# A nanobody against a DUF3006 domain-containing protein

The target was a DUF3006 domain-containing protein from Bacillota.

Target sequence: MGDLINYLYHDVIIIDTDNNEWHGHVALFDPSEDNDNGEDSIAIRTPQKKGVLIEFSESEIKSIKKD

Starting nanobody, numbered sequentially along the chain: QVQLQESGGGLVQPGGSLRLSCAASGTTFGGRRNGWYRQAPGKERELVASIDFASLTEYAESVEGRFTISRDNVKNTLYLQMNSLKPEDTAMYYCRDFGSRSWGQGTQVTVSS

Co-folded model of the target and the binder:
């Protein structure tokens, strides 16, 4: 499914699997081949945690939508 | 086990240069995303530079034009060339292998007169 790549460089709202809501900008995308866990992954910049990229593998995301 | 070991930090005057190195074992740099982060006292760790599987580079705005990330896949080593250093660059610098989600232990860079 490689749908996470479609969010690269877009603002998003993510609900993670702990039901936390994240608002941010997708700065990085790495395809599943590049990750030891075999999943696509993204990293976001968010005002919710300034100065840090928050990384998400596919399985850590409950939902994602463009903001 | 993945181990990342940073080196090359030190004390330097404003305007000076340093070259950081990160040697890896248990993983292979190249073909994946690797990067440098930094953390100043009382601040959160921030991305400074990354190099992706295709060797495209990205930099924090605060360091663009002054820092250069590179890697040597034969030596399995990631580098950060830091030029025109400023006091605000003072931080612990960490190597990151994104694919394994591994961090090094850090090397201190201190810029002061």
């Amino acid at each position: 499914m490689g749908d996470l790549i479609n969010y690269l460089y877009h603002d998003v709202i993510i609900i993670d699997t702990d039901n936390n809501e994240w608002h941010g900008h997708v700065a990085l995308f790495d395809p599943s081949e590049d990750n030891d866990n075999g999943e696509d992954s993204i990293a976001i910049r968010t005002p919710q945690k300034k100065g840090v990229l928050i990384e998400f593998s596919e399985s850590e995301i409950k939902s994602i939508k463009k903001d | 086990q993945v181990q990342l070991q940073e080196s090359g930090g030190g004390l330097v005057q404003p305007g000076g240069s340093l070259r950081l190195s990160c040697a890896a074992s248990g993983t292979t740099f190249g073909g994946r995303r690797n990067g440098w982060y930094r953390q100043a006292p009382g601040k959160e760790r921030e991305l400074v530079a990354s190099i992706d599987f295709a060797s495209l580079t990205e930099y924090a705005e605060s360091v663009e034009g002054r820092f250069t990330i590179s890697r040597d896949n034969v030596k399995n080593t990631l580098y950060l060339q830091m030029n025109s250093l400023k006091p605000e660059d003072t931080a612990m610098y960490y190597c990151r292998d994104f694919g394994s989600r591994s961090w090094g232990q850090g090397t201190q860079v201190t810029v002061s007169s």

Every structure and outcome here was computed, and none was measured in an experiment.

## CDR3 and CDR1 against the acidic residues

The first trial swapped R to S at position 96 of the binder, and the design ranked lower than the start. R96, in CDR3, had formed a salt bridge with the target's E55. Serine is short and uncharged, so it probably could not replace that link. No reliable pose emerged, and the start remained the incumbent, the best design so far.

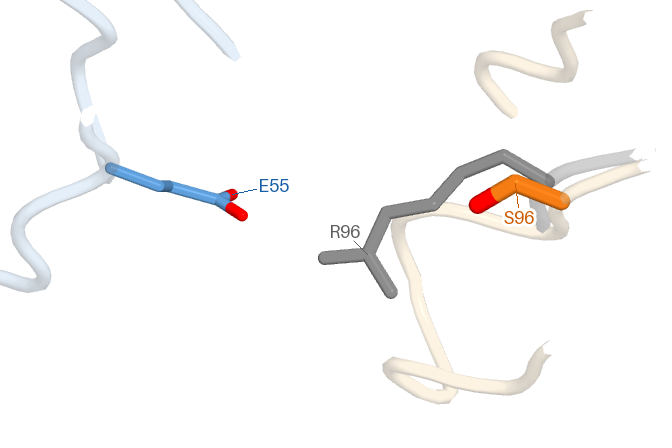
R to S at position 96 beside the target's E55, with the old side chain in gray, the new one in orange and target residues in blue. Dashes in these pictures mark polar contacts in a single prediction; the discussion ignores those that don't recur across predictions.

Trial 2 combined F to K at position 53, S to N at position 100 and R to K at position 101, and computed binding went down. The binder's F53 and S100 had only grazed the target, whereas R101 had a hydrogen bond to the target's S57 and a salt bridge with its E60. Lysine kept that charge, but with the placement uncertain, no single swap could be blamed.

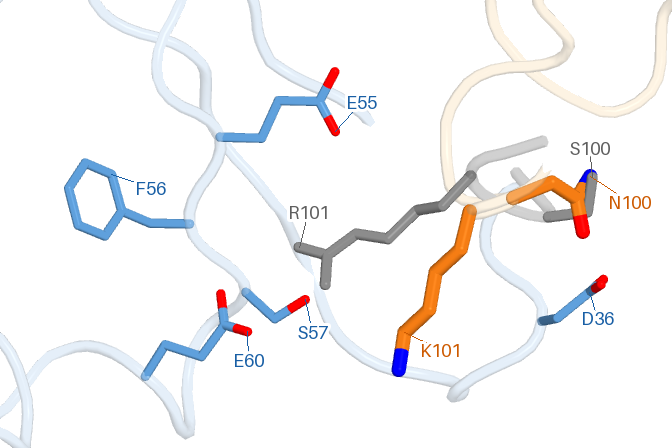
R to K at position 101 and S to N at position 100, overlaid on the earlier pose near the target's D36, S57 and E60.

With R to T at position 33, R to S at position 96 and S to T at position 100, trial 3 was predicted to bind worse. R33, in CDR1, had lain against the target's L28, hydrogen-bonded to its F29 backbone and paired with its D30. The variant had no dependable pose, though the swap at 96 had already been costly alone.

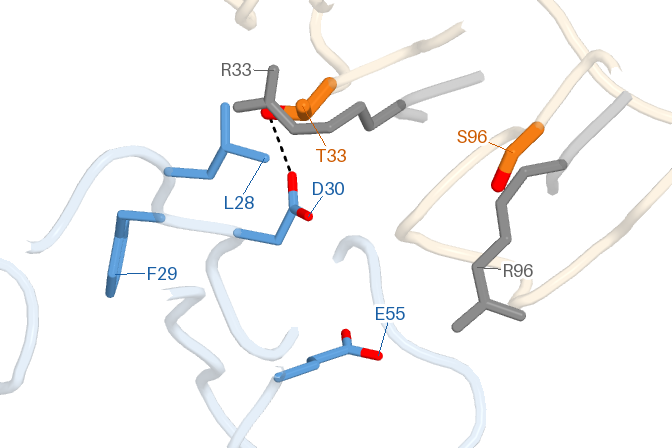
R to T at position 33 and R to S at position 96, with the target's L28, F29, D30 and E55.

Trial 4 made R to S at position 33, S to T at position 50 and R to F at position 101. It ranked higher and became the incumbent. The binder's S33 stayed against the target's L28 and replaced the salt bridge to D30 with hydrogen bonds. T50, a methyl group larger than serine, rested on L28, which S50 had hardly reached. F101 gave up arginine's polar links and leaned on the target's N37.

The framework contacts shifted too: the binder's Y37 met the target's V52, and its L47 made a backbone hydrogen bond with the target's G51, while its E44 and E46 lost their contacts there. A closer fit may have outweighed the lost salt bridges, but the credit belonged to the swaps as a group.

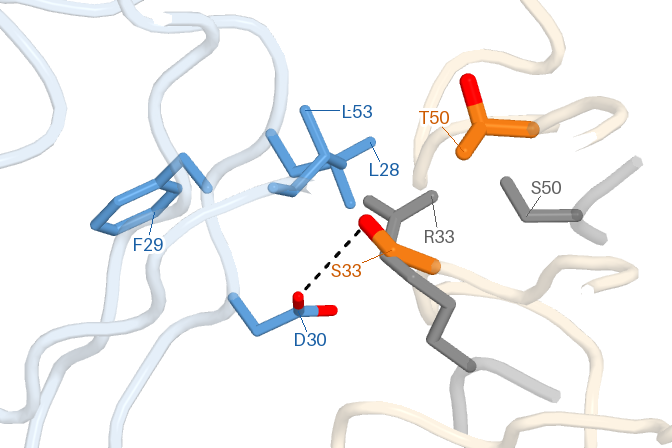
R to S at position 33 and S to T at position 50, with the target's L28, F29, D30 and L53.

## CDR2 near Y9 and R45

In trial 5 came S to R at position 33, D to E at position 52 and L to V at position 56, and predicted binding fell sharply. The binder's D52 had hydrogen-bonded to the target's Y9, and L56 had lain against the same residue. Changing both lengths may have disturbed that arrangement, or arginine may no longer have suited position 33. The model found no convincing pose to settle the question.

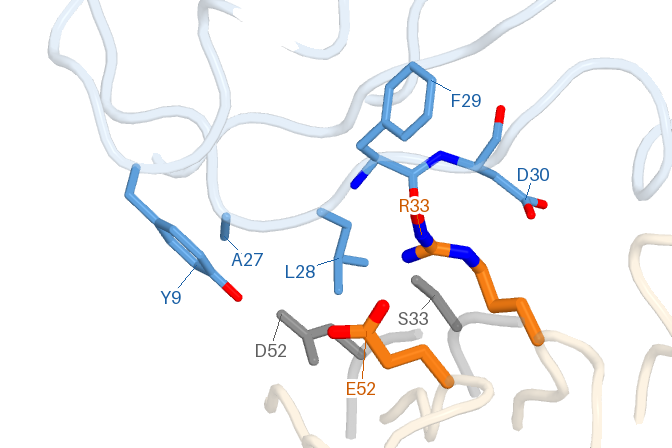
S to R at position 33 and D to E at position 52, with the target's Y9, L28 and D30.

Trial 6, with D to F at position 52, R to H at position 96 and G to Q at position 99, ranked far lower. It altered the binder's partners for the target's Y9 and E55, along with G99, whose backbone had hydrogen-bonded to the backbone of the target's D36. Any of these could have left the pose unresolved.

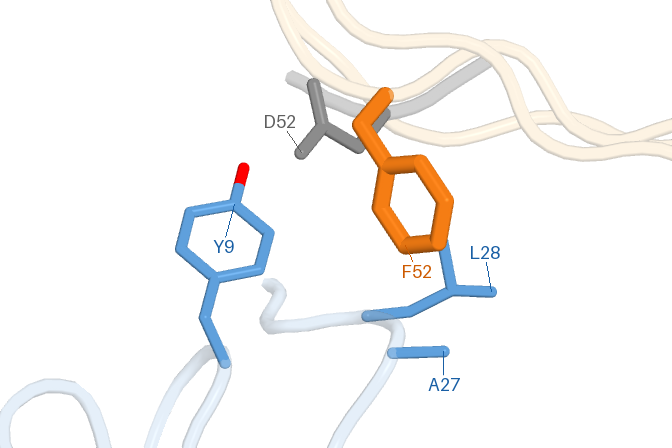
D to F at position 52, overlaid on the earlier pose near the target's Y9, A27 and L28.

Swapping L to I at position 56 in trial 7 left computed binding about level. Isoleucine only brushed the target's Y9, where leucine had sat firmly, which suggested that this contact contributed little. The incumbent kept L56.

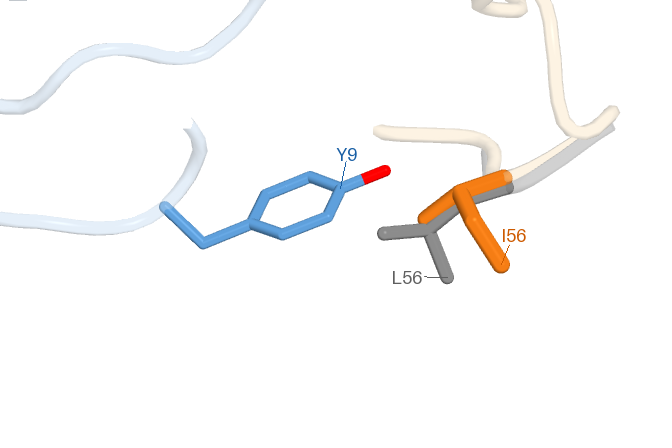
L to I at position 56 beside the target's Y9.

Trial 8 paired E to S at position 58 with G to L at position 99, and was predicted to bind much more weakly. The binder's E58 had formed a salt bridge with the target's R45, which serine could not make. Leucine also added bulk where G99 had approached the target's D36. The variant could not be placed reliably.

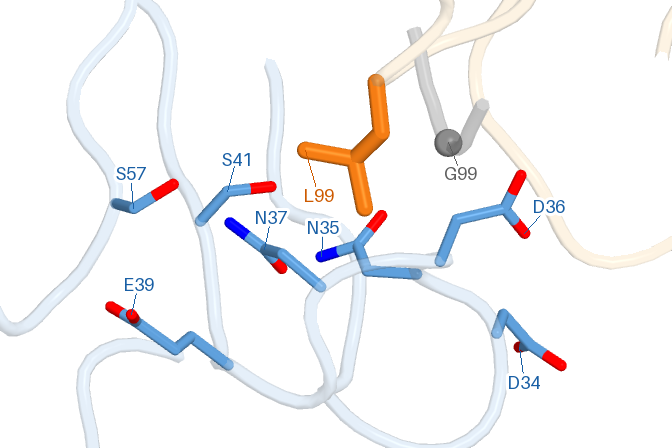
G to L at position 99, overlaid on the earlier pose near the target's D34, N35, D36 and N37.

E to L at position 58, alone in trial 9, made no real difference to the ranking and was not kept. Leucine lay against the target's R45 in place of the salt bridge, and the binder's R32 lost its own salt bridge with the target's D36. The charge at 58 therefore seemed dispensable, pointing suspicion in trial 8 toward position 99.

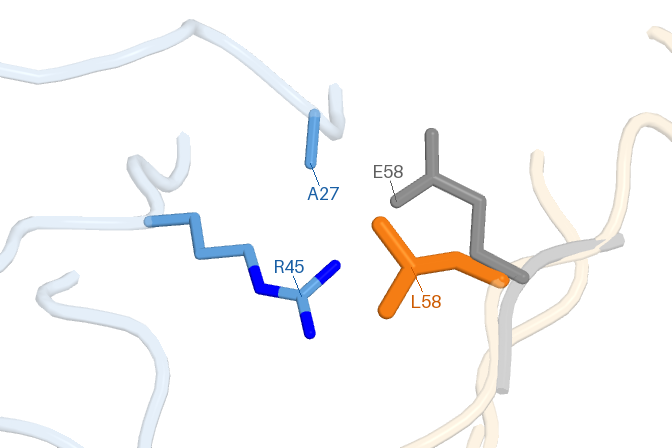
E to L at position 58, with the target's A27 and R45.

## CDR3 near L28 and the D34 to N37 stretch

Trial 10 swapped F to I at position 98, and computed binding dropped steeply. The binder's F98 had spread across the target's L28, L53 and E55. Isoleucine is also hydrophobic, but it is smaller and branched, and probably could not cover that surface like a flat ring. No trustworthy pose remained.

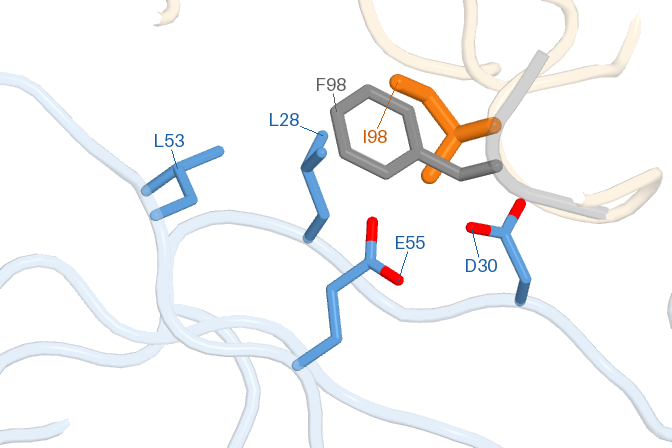
F to I at position 98, with the target's L28, D30, L53 and E55.

D to L at position 52 and G to S at position 99 made up trial 11, which ranked far below the incumbent. Leucine could not supply aspartate's hydrogen bond to the target's Y9, and serine may have changed how CDR3 met the target's D36. With no clear pose, their effects could not be separated.

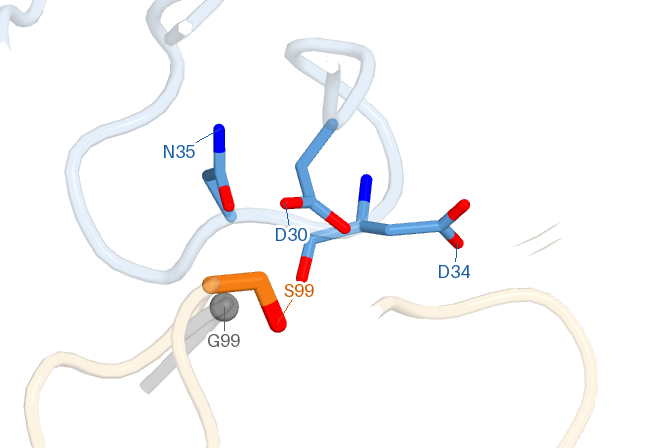
G to S at position 99, overlaid on the earlier pose near the target's D30, D34 and N35.

Trial 12 brought T to I at position 50, R to L at position 96 and F to Y at position 101, and was predicted to bind far worse. The swaps enlarged the residues facing the target's L28 and N37 and removed the positive charge facing its E55. The placement was uncertain, as with every other replacement of the binder's R96.

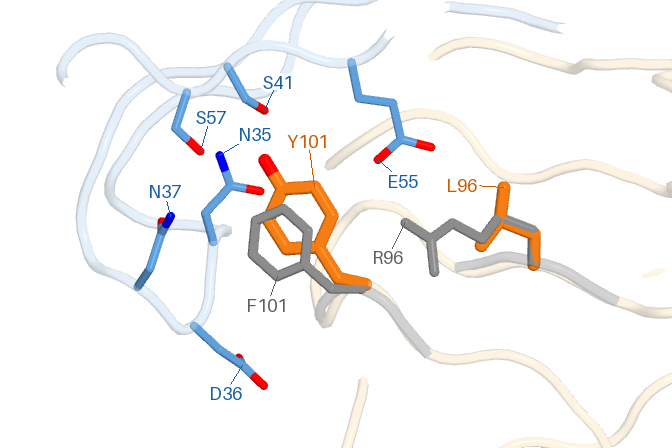
F to Y at position 101 and R to L at position 96, overlaid on the earlier pose near the target's N37 and E55.

For S to D at position 100, in trial 13, computed binding went down a long way. The binder's S100 had scarcely reached the target's D36, so lost contact explained little. More likely, the added negative charge was repelled by this acidic stretch, although there was no firm pose to confirm it.

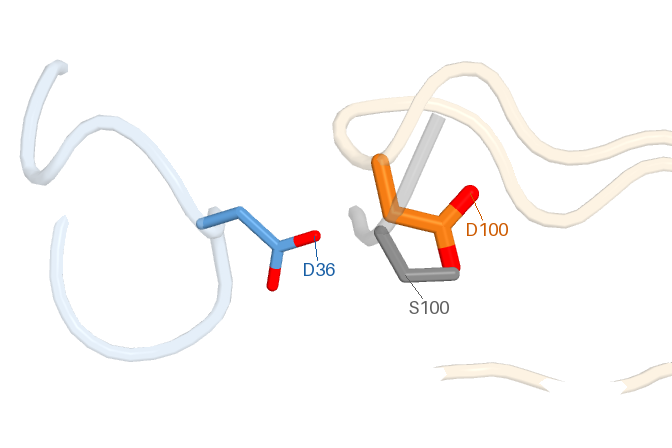
S to D at position 100 beside the target's D36.

Trial 14 made F to Y at position 98 and F to Y at position 101, and ranked lower. The binder's Y101 gained a hydrogen bond to the target's N37. Y98 still met the target's L28 and E55 but lost its L53, and the binder's R32 lost its salt bridge. A hydroxyl may have fitted poorly beside the leucines, though neither swap was tested alone.

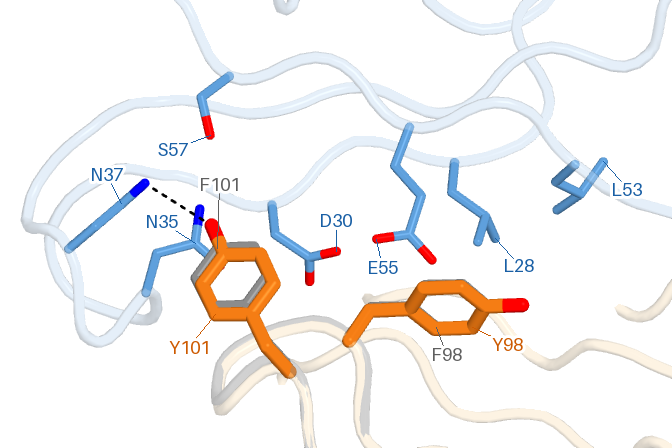
F to Y at positions 98 and 101, with the target's L28, N37, L53 and E55.

With F to L at position 98, trial 15 was predicted to bind much more weakly. Like isoleucine, leucine gave no credible pose. The patch formed by the target's L28, L53 and E55 appeared to need an aromatic ring, beyond hydrophobicity alone.

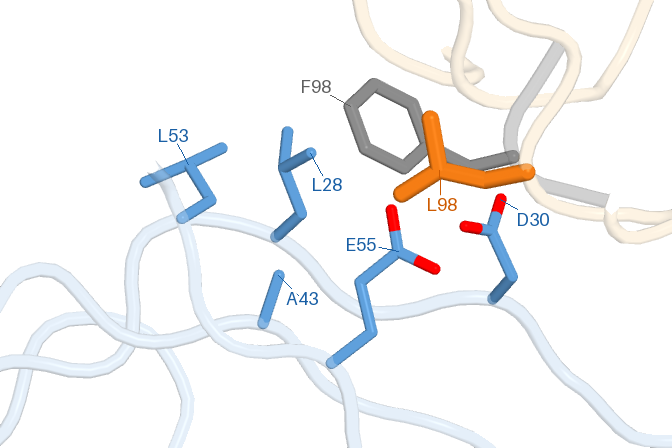
F to L at position 98, with the target's L28, A43, L53 and E55.

Trial 16 swapped G to P at position 99, ranked far higher and became the incumbent. Proline kept the backbone hydrogen bond to the target's D36 and added contact with its D30, D34 and N35. The gain came even though the binder's R32 lost its salt bridge with D36 and its close fit against D34. Proline's compact ring probably filled the space and stiffened the loop in a suitable shape. Glutamine, leucine and serine would not restrain the backbone that way, although each had been tried only alongside other swaps.

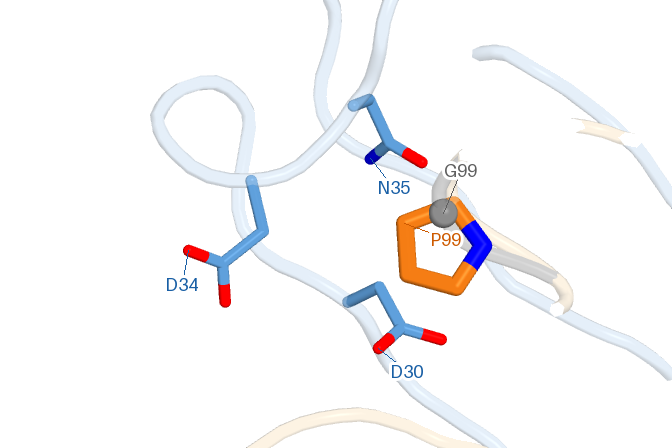
G to P at position 99, with the target's D30, D34 and N35.

## CDR2 and CDR1 around Y9 and F29

In trial 17, D to V at position 52 sent computed binding far down. Valine lost the hydrogen bond to the target's Y9 and touched its L28 instead, while the binder's T50 lost contact with L28. A regained contact between the binder's E46 and the target's G51 did not compensate. This lone swap suggested that aspartate's polar link mattered, consistent with the earlier variants at 52.

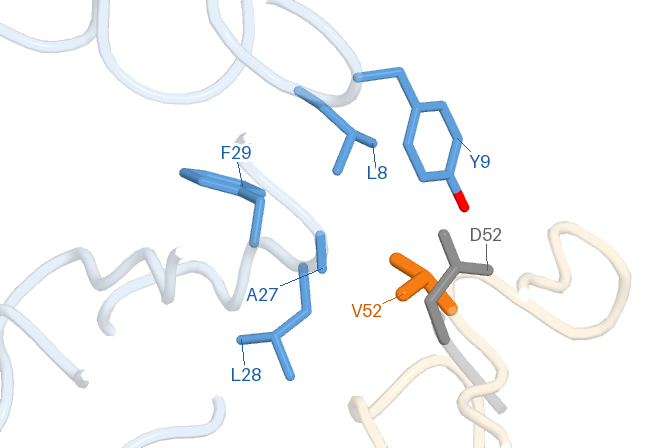
D to V at position 52, with the target's Y9, L28 and F29.

Trial 18 combined F to L at position 53 with A to V at position 54. It was predicted to bind more tightly and became the incumbent. In CDR2, F53 had by then been lying against the target's I5, L8 and F29, and leucine kept only F29. The binder's V54, like alanine before it, just skimmed the target's Y9. The contacts did not explain the gain.

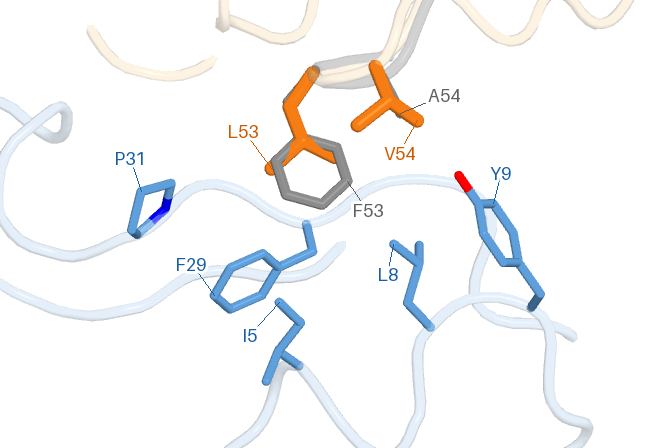
F to L at position 53 and A to V at position 54, with the target's I5, L8, Y9 and F29.

R to D at position 32, S to E at position 33 and L to E at position 53 left trial 19 ranked far lower. The binder's R32 had hydrogen-bonded to the backbone of the target's D34, S33 had bonded to its D30, and L53 had rested on its F29. Putting acids beside aspartates and an aromatic ring plausibly caused repulsion and a poor fit, and no stable placement was predicted.

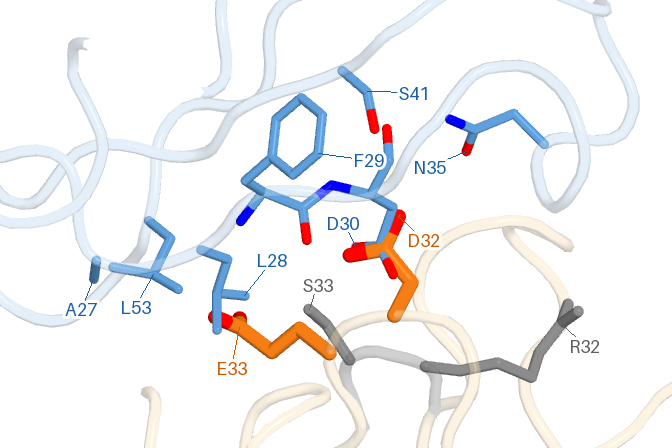
S to E at position 33 and R to D at position 32, overlaid on the earlier pose near the target's L28, F29, D30 and N35.

## The whole interface

The best design came from trial 18. It carried S33, T50, L53, V54, P99 and F101, ranked far higher than the start and had a confidently predicted interface.

Final sequence: QVQLQESGGGLVQPGGSLRLSCAASGTTFGGRSNGWYRQAPGKERELVATIDLVSLTEYAESVEGRFTISRDNVKNTLYLQMNSLKPEDTAMYYCRDFPSFSWGQGTQVTVSS

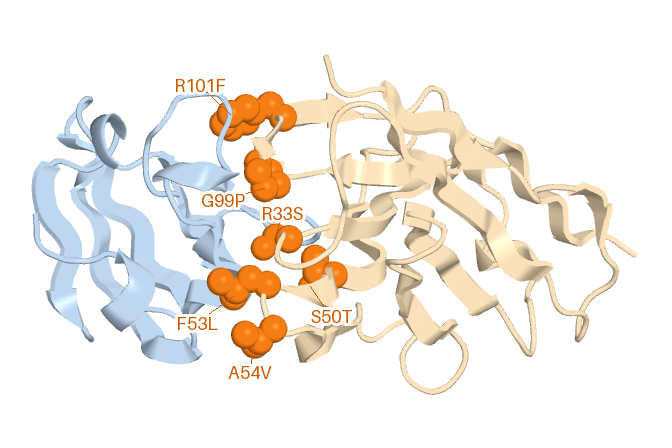
The final complex, with the target in pale blue, the binder in pale orange and side chains that differ from the start as orange spheres.

The predictions favored a binder anchored by CDR3: arginine at 96 for the target's E55, phenylalanine at 98 across its L28, L53 and E55, and proline at 99 against its D30 and D34 to D36. In CDR2, they favored aspartate at 52 to hydrogen-bond with the target's Y9.

With support only from combined swaps, they also favored small polar residues at 33 and 50 near the target's L28 and D30, phenylalanine at 101 by its N37, and leucine and valine at 53 and 54 near its F29 and Y9. The binder's framework residues Y37 and L47 completed the interface, while positions 56 and 58 tolerated the hydrophobic swaps tried alone.

The changes to avoid, by these predictions, were losing the binder's R96 or D52, replacing the ring at 98 with an aliphatic side chain, and adding negative charge near the target's acidic D30 to D36 stretch.